# Mutating an antibody Fv against ClpC

Target sequence: MKGRFTERAEKVLTIAHDEAKRMGHQVVGTEHILLGLIQEGEGIAAQALKGMGLDLEKIRSQVEQIAGVGQPSNGEVALTPRVKRVLELANEEAHRQDVNYIGTEHLLLGLIMEGEGIAARILANLNVSPEKVWNKSSNF

Starting Fv: VH: QVQLQQSGGGSVKPGGSLKLSCSASGFTSSRHLVSWVRQTPEKRLEWVASMESEDEGDYPDTVKGRFTISRDTVKNIVYLQMSSLRSEDTAMYYCVRGSPDDTYWGQGTTVTVSS VL: DVLLTQTPLSLPVSLGEQASISCRSSQSLEHLWGLDDFEWYLQKPGQSPKLLIYKDSTHASGVPDRFSGSGSGTDFTLKISRVEAEDLGIYYCFQFKKNSGTFGGGTKLEIK

The target came from ClpC, the ATP-binding subunit of the Clp protease of Bacillota. Binder residues are labelled heavy or light, unlabelled residues are the target's, and numbering runs sequentially along each chain. Every binding verdict and structure here was computed, not measured.

Initially, light Trp33 lay against a hydrophobic patch of Phe5, Leu13, Val28, Leu79 and Leu87. Both chains surrounded Met1, while the heavy loops met the polar stretch from His95 to Glu105. Each step was compared with the parent sequence, the best design up to that point.

## 1. Heavy 52 and light 94

Mutating heavy glutamate 52 to glutamine and light phenylalanine 94 to aspartate lowered predicted affinity. Heavy Glu52 had touched Thr6 and hydrogen-bonded to the Glu7 backbone, and light Phe94 had packed against Met1. The variant had no reliable pose. A charge beside methionine may have been costly, but neither mutation was tested alone.

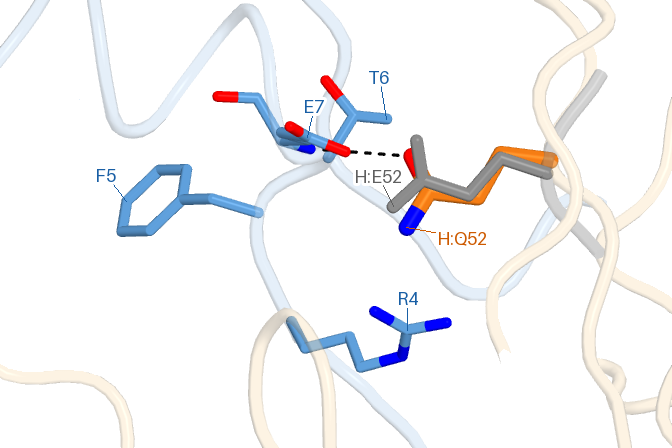
Heavy glutamate 52 to glutamine near Arg4, Phe5, Thr6 and Glu7, with the old side chain gray, the new orange and target residues blue. Each close-up shows one of several predicted models, with close polar atoms joined by dashes; the discussion ignores those that don't recur across predictions.

## 2. Heavy 50

Next came heavy serine 50 to asparagine, which left predicted binding about the same. The longer side chain reached Lys2, where serine had made no consistent contact, but this brought no evident benefit, and the parent sequence stayed.

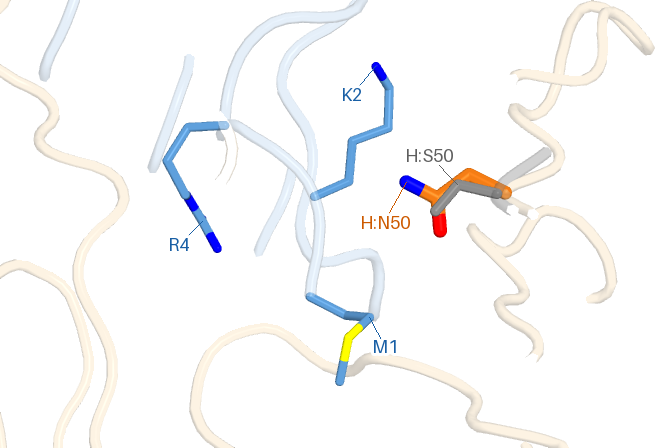
Heavy serine 50 to asparagine beside Met1, Lys2 and Arg4.

## 3. Heavy 33 and light 96

With heavy leucine 33 to glutamate and light phenylalanine 96 to asparagine, the Fv was predicted to bind more strongly. Heavy Leu33 had only grazed the target, whereas glutamate hydrogen-bonded to Asn100 and the backbone of Met1 and Lys2. Light Asn96 also bonded to the Lys2 backbone, where phenylalanine had made no lasting contact. Polar groups probably suited this exposed backbone, although two hydrogen bonds elsewhere were lost. Both mutations were kept.

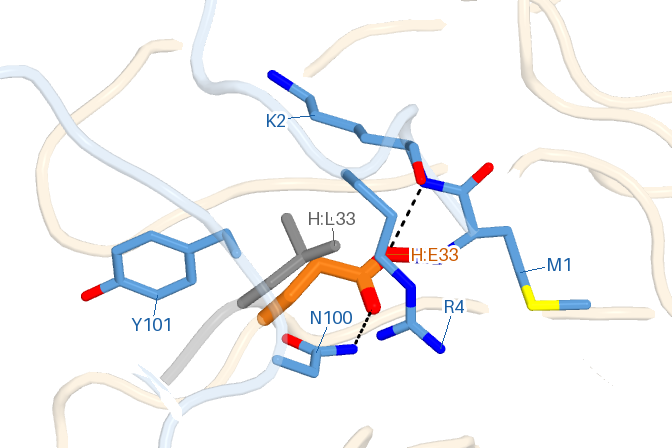
Heavy leucine 33 to glutamate among Met1, Lys2, Arg4, Asn100 and Tyr101.

## 4. Light 33 and 36

For light tryptophan 33 to leucine with light aspartate 36 to isoleucine, modelled binding seemed weaker than for the parent sequence. No convincing pose emerged. The pair removed both the ring covering the hydrophobic patch and an acid lying against Arg4, and either loss could have mattered.

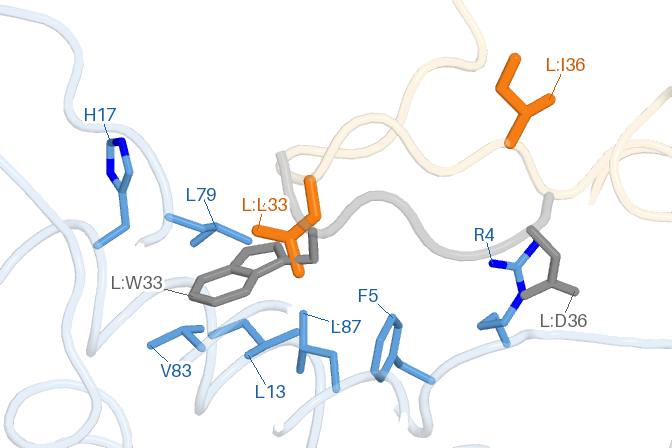
Light tryptophan 33 to leucine and light aspartate 36 to isoleucine, with Arg4, Phe5, Leu13, Leu79 and Leu87.

## 5. Light 39 and 101

The variant carrying light glutamate 39 to tryptophan and light glycine 101 to tryptophan trailed far behind the parent sequence in predicted binding. Neither original residue had much contact by then, though the glycine brushed Met1. The variant could not be placed confidently, perhaps because two large rings crowded the junction of the heavy and light domains.

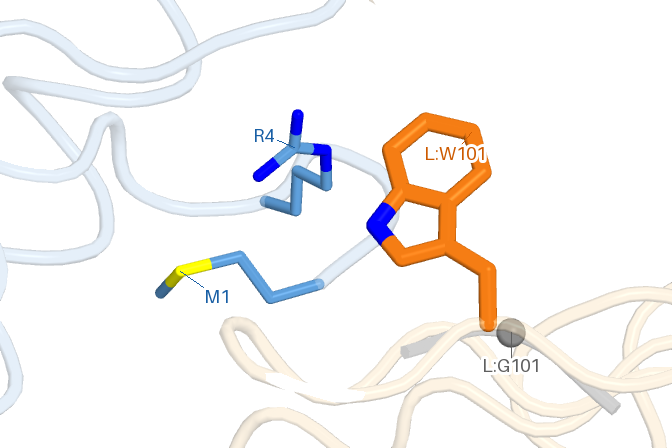
Light glycine 101 to tryptophan near Met1 and Arg4.

## 6. Light 32 and 55

Through light leucine 32 to phenylalanine and light lysine 55 to valine, predicted affinity held roughly steady. The ring added His17, Val28 and Val77 to the existing Leu79 contact, while valine lost a faint touch on Asn91. Hydrogen bonds elsewhere came and went, possibly offsetting the extra packing. Neither mutation was retained.

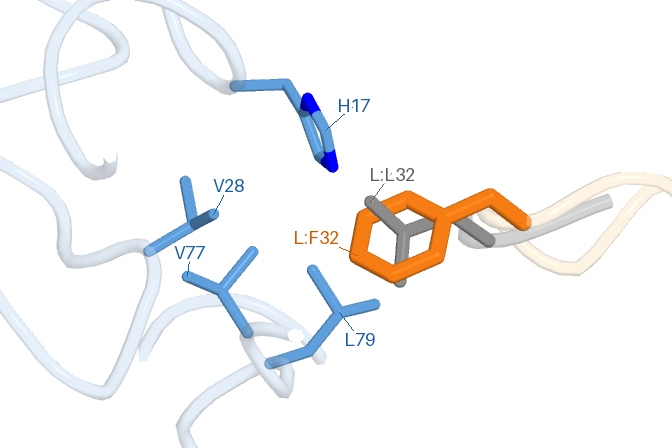
Light leucine 32 to phenylalanine against His17, Val28, Val77 and Leu79.

## 7. Heavy 33 and light 32

Consider heavy glutamate 33 to asparagine with light leucine 32 to arginine. Together they hurt predicted binding and left no trustworthy pose. The shorter, neutral asparagine may have missed the glutamate's hydrogen bonds, or arginine may have been a poor neighbour for Leu79.

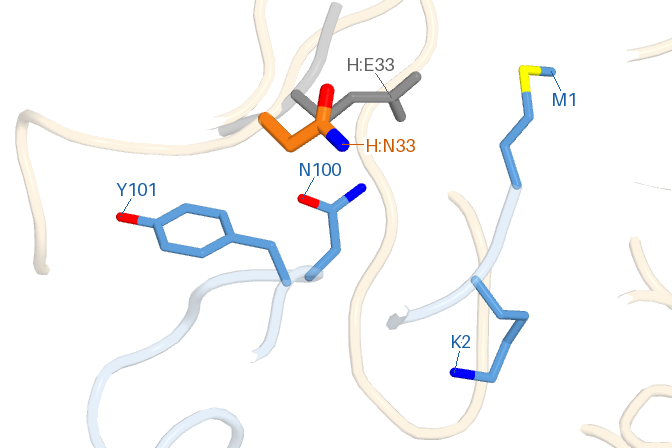
Heavy glutamate 33 to asparagine near Met1, Lys2, Asn100 and Tyr101.

## 8. Heavy 53 and 99

Given heavy serine 53 to glycine and heavy serine 99 to threonine, the Fv was expected to bind more tightly. Before and after, these positions only skimmed Tyr101 and Asn100, respectively, so the contacts did not explain the gain. Both mutations entered the parent sequence.

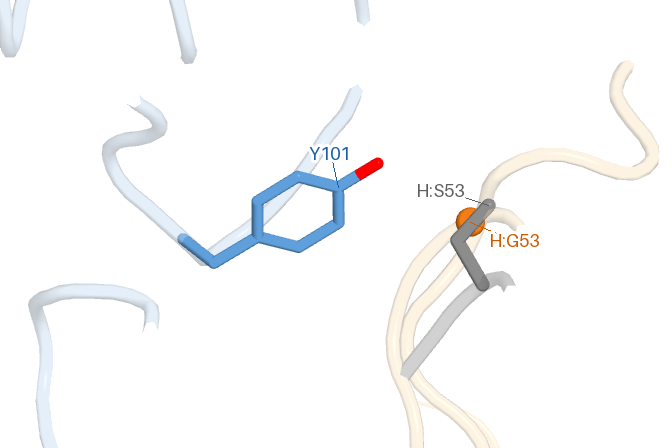
Heavy serine 53 to glycine beside Tyr101.

## 9. Light 33

For light tryptophan 33 to leucine alone, computed binding strength fell below that of the parent sequence. Tryptophan had spanned Phe5, Leu13, Val28, Ile33, Leu79 and Leu87; leucine kept only Leu87. Being hydrophobic was apparently insufficient without the breadth of the indole ring, and the tryptophan stayed.

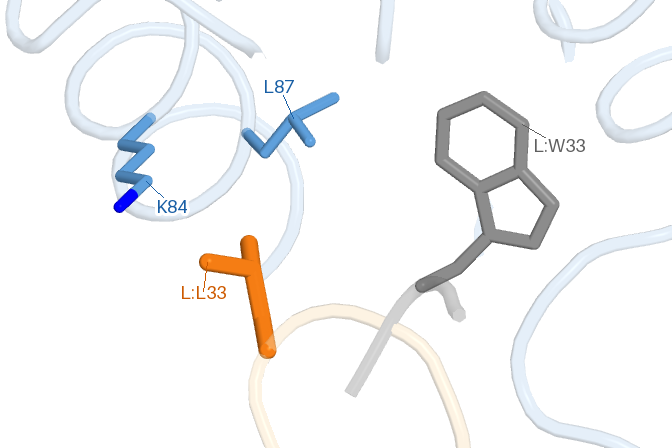
Light tryptophan 33 to leucine near Lys84 and Leu87, with the old binder laid onto the new pose.

## 10. Heavy 31 and 52

Heavy arginine 31 to tryptophan with heavy glutamate 52 to phenylalanine left predicted binding far short of the parent sequence. The arginine had paired with Glu105 and hydrogen-bonded to Gln97, and the glutamate had paired with Lys2. Aromatic rings cannot make those salt bridges, which may explain why no dependable pose was found.

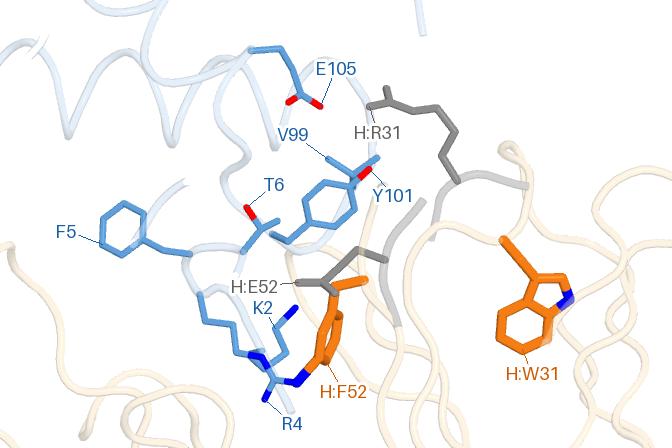
Heavy arginine 31 to tryptophan and heavy glutamate 52 to phenylalanine, with Lys2, Thr6, Tyr101 and Glu105.

## 11. Light 32 and 33

Combining light leucine 32 to tryptophan with light tryptophan 33 to leucine reduced predicted affinity. Light Trp32 added Leu13 to that position's contacts with His17 and Leu79, but light Leu33 reached only Leu13 and Leu79. Moving the ring one position along left Phe5, Val28, Ile33 and Leu87 untouched by either residue, the likely reason for the drop.

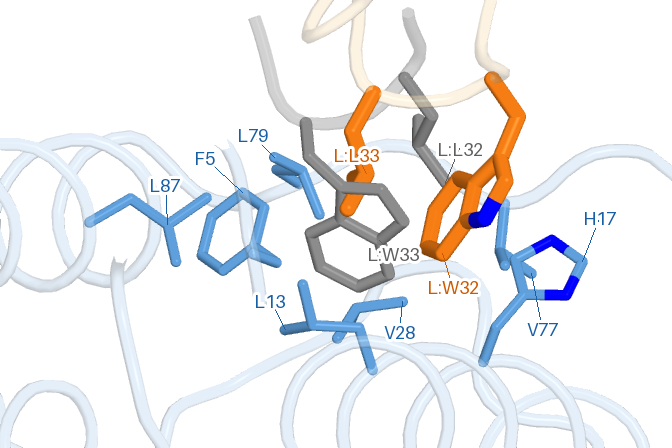
Light leucine 32 to tryptophan and light tryptophan 33 to leucine, with Phe5, Leu13, His17, Leu79 and Leu87.

## 12. Heavy 100 and 101

Then came heavy proline 100 to arginine and heavy aspartate 101 to arginine, which barely changed predicted binding. Heavy Arg100 kept the packing on His95 and Asp98, lost Val99 and gained a hydrogen bond from its backbone to Asp98. Heavy 101 had no stable partner in either form. The parent sequence stood.

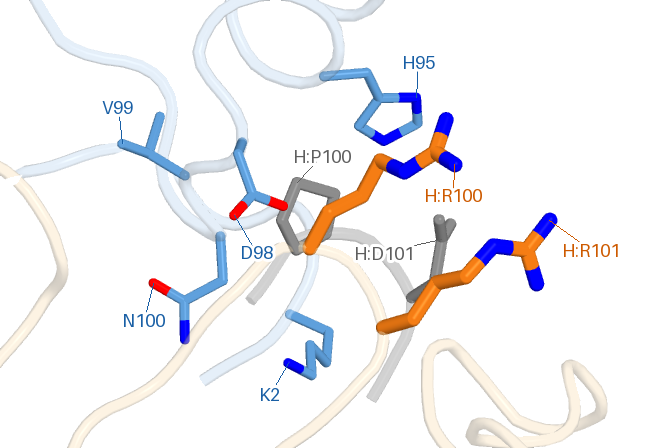
Heavy proline 100 to arginine and heavy aspartate 101 to arginine, near His95, Asp98, Val99 and Asn100.

## 13. Heavy 50 and 100

With heavy serine 50 to glycine and heavy proline 100 to alanine, the Fv was modelled to bind more strongly. Glycine largely withdrew from Lys2. Alanine, which unlike proline has a backbone NH, hydrogen-bonded through its backbone to Asp98, including that residue's main chain. Heavy Glu54 also gained contacts with Arg8, Gly43 and Ile44. Since arginine had bonded to Asp98 without a net gain, removing proline was probably only part of the explanation. Both mutations were carried forward.

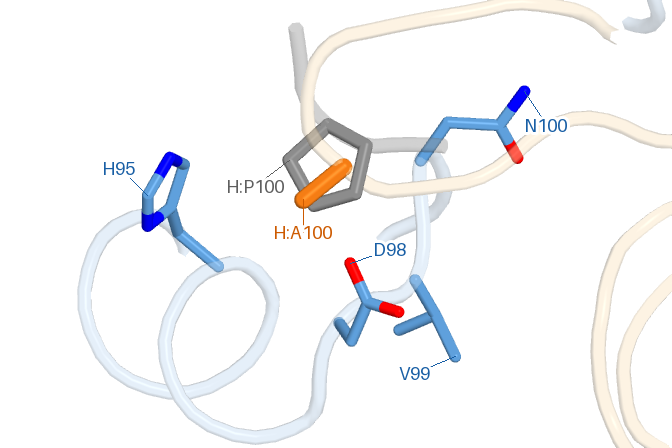
Heavy proline 100 to alanine beside His95, Asp98, Val99 and Asn100.

## 14. Heavy 58

For heavy aspartate 58 to histidine, predicted binding surpassed that of the parent sequence, and the mutation was kept. Aspartate had paired with Lys2 but sat close to the like-charged Glu7, which histidine merely brushed. Relief of that repulsion plausibly helped. The interface also rearranged: heavy Glu33 and heavy Glu52 formed salt bridges with Arg4, while heavy Arg31 lost its links to Gln97 and Glu105.

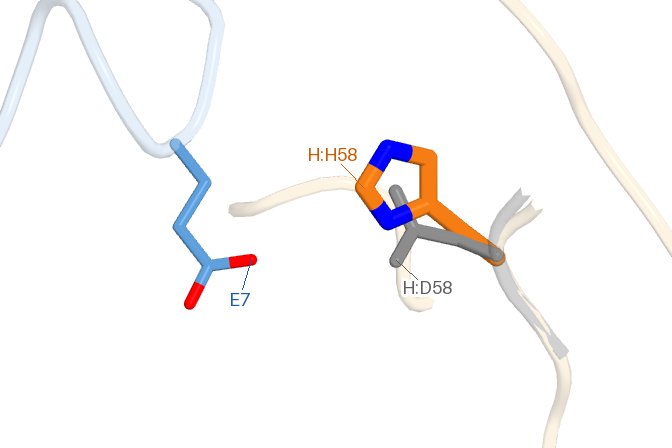
Heavy aspartate 58 to histidine near Glu7, with the old binder laid onto the new pose.

## What the target favored

The best design came from step 14, with a confidently modelled interface and predicted binding far better than at the start.

Final Fv: VH: QVQLQQSGGGSVKPGGSLKLSCSASGFTSSRHEVSWVRQTPEKRLEWVAGMEGEDEGHYPDTVKGRFTISRDTVKNIVYLQMSSLRSEDTAMYYCVRGTADDTYWGQGTTVTVSS VL: DVLLTQTPLSLPVSLGEQASISCRSSQSLEHLWGLDDFEWYLQKPGQSPKLLIYKDSTHASGVPDRFSGSGSGTDFTLKISRVEAEDLGIYYCFQNKKNSGTFGGGTKLEIK

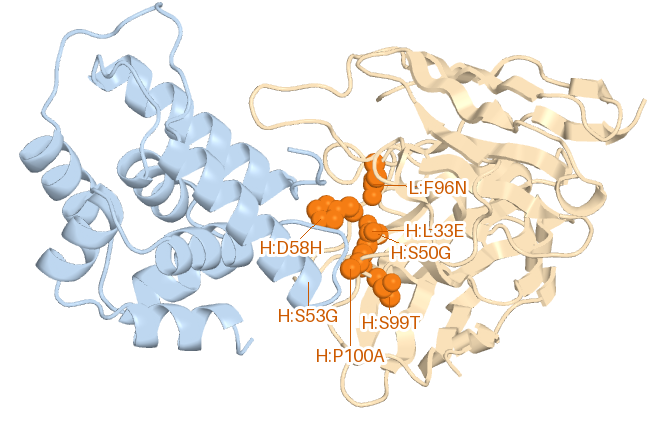
The final complex, with the target pale blue, the binder pale orange and side chains differing from the start as orange spheres.

The predictions favored a broad aromatic side chain at light 33, covering the patch from Phe5 to Leu87. They placed acids against the target's basic N-terminal residues: heavy Glu33 and heavy Glu52 at Arg4, heavy Glu54 and heavy Glu56 at Arg8, and light Asp56 at Lys2. Heavy Ala100 and heavy His32 hydrogen-bonded to Asp98, while the backbone at heavy 31 and 53 held Tyr101. Small residues at heavy 50, 53 and 100 and a polar one at light 96 accompanied gains, though only in paired mutations.

The predictions argued against leucine at light 33 and an acid at heavy 58 beside Glu7. On the evidence of paired mutations, they also disfavored aromatic rings in place of the charges at heavy 31 and 52, and added bulk at light 39 and 101.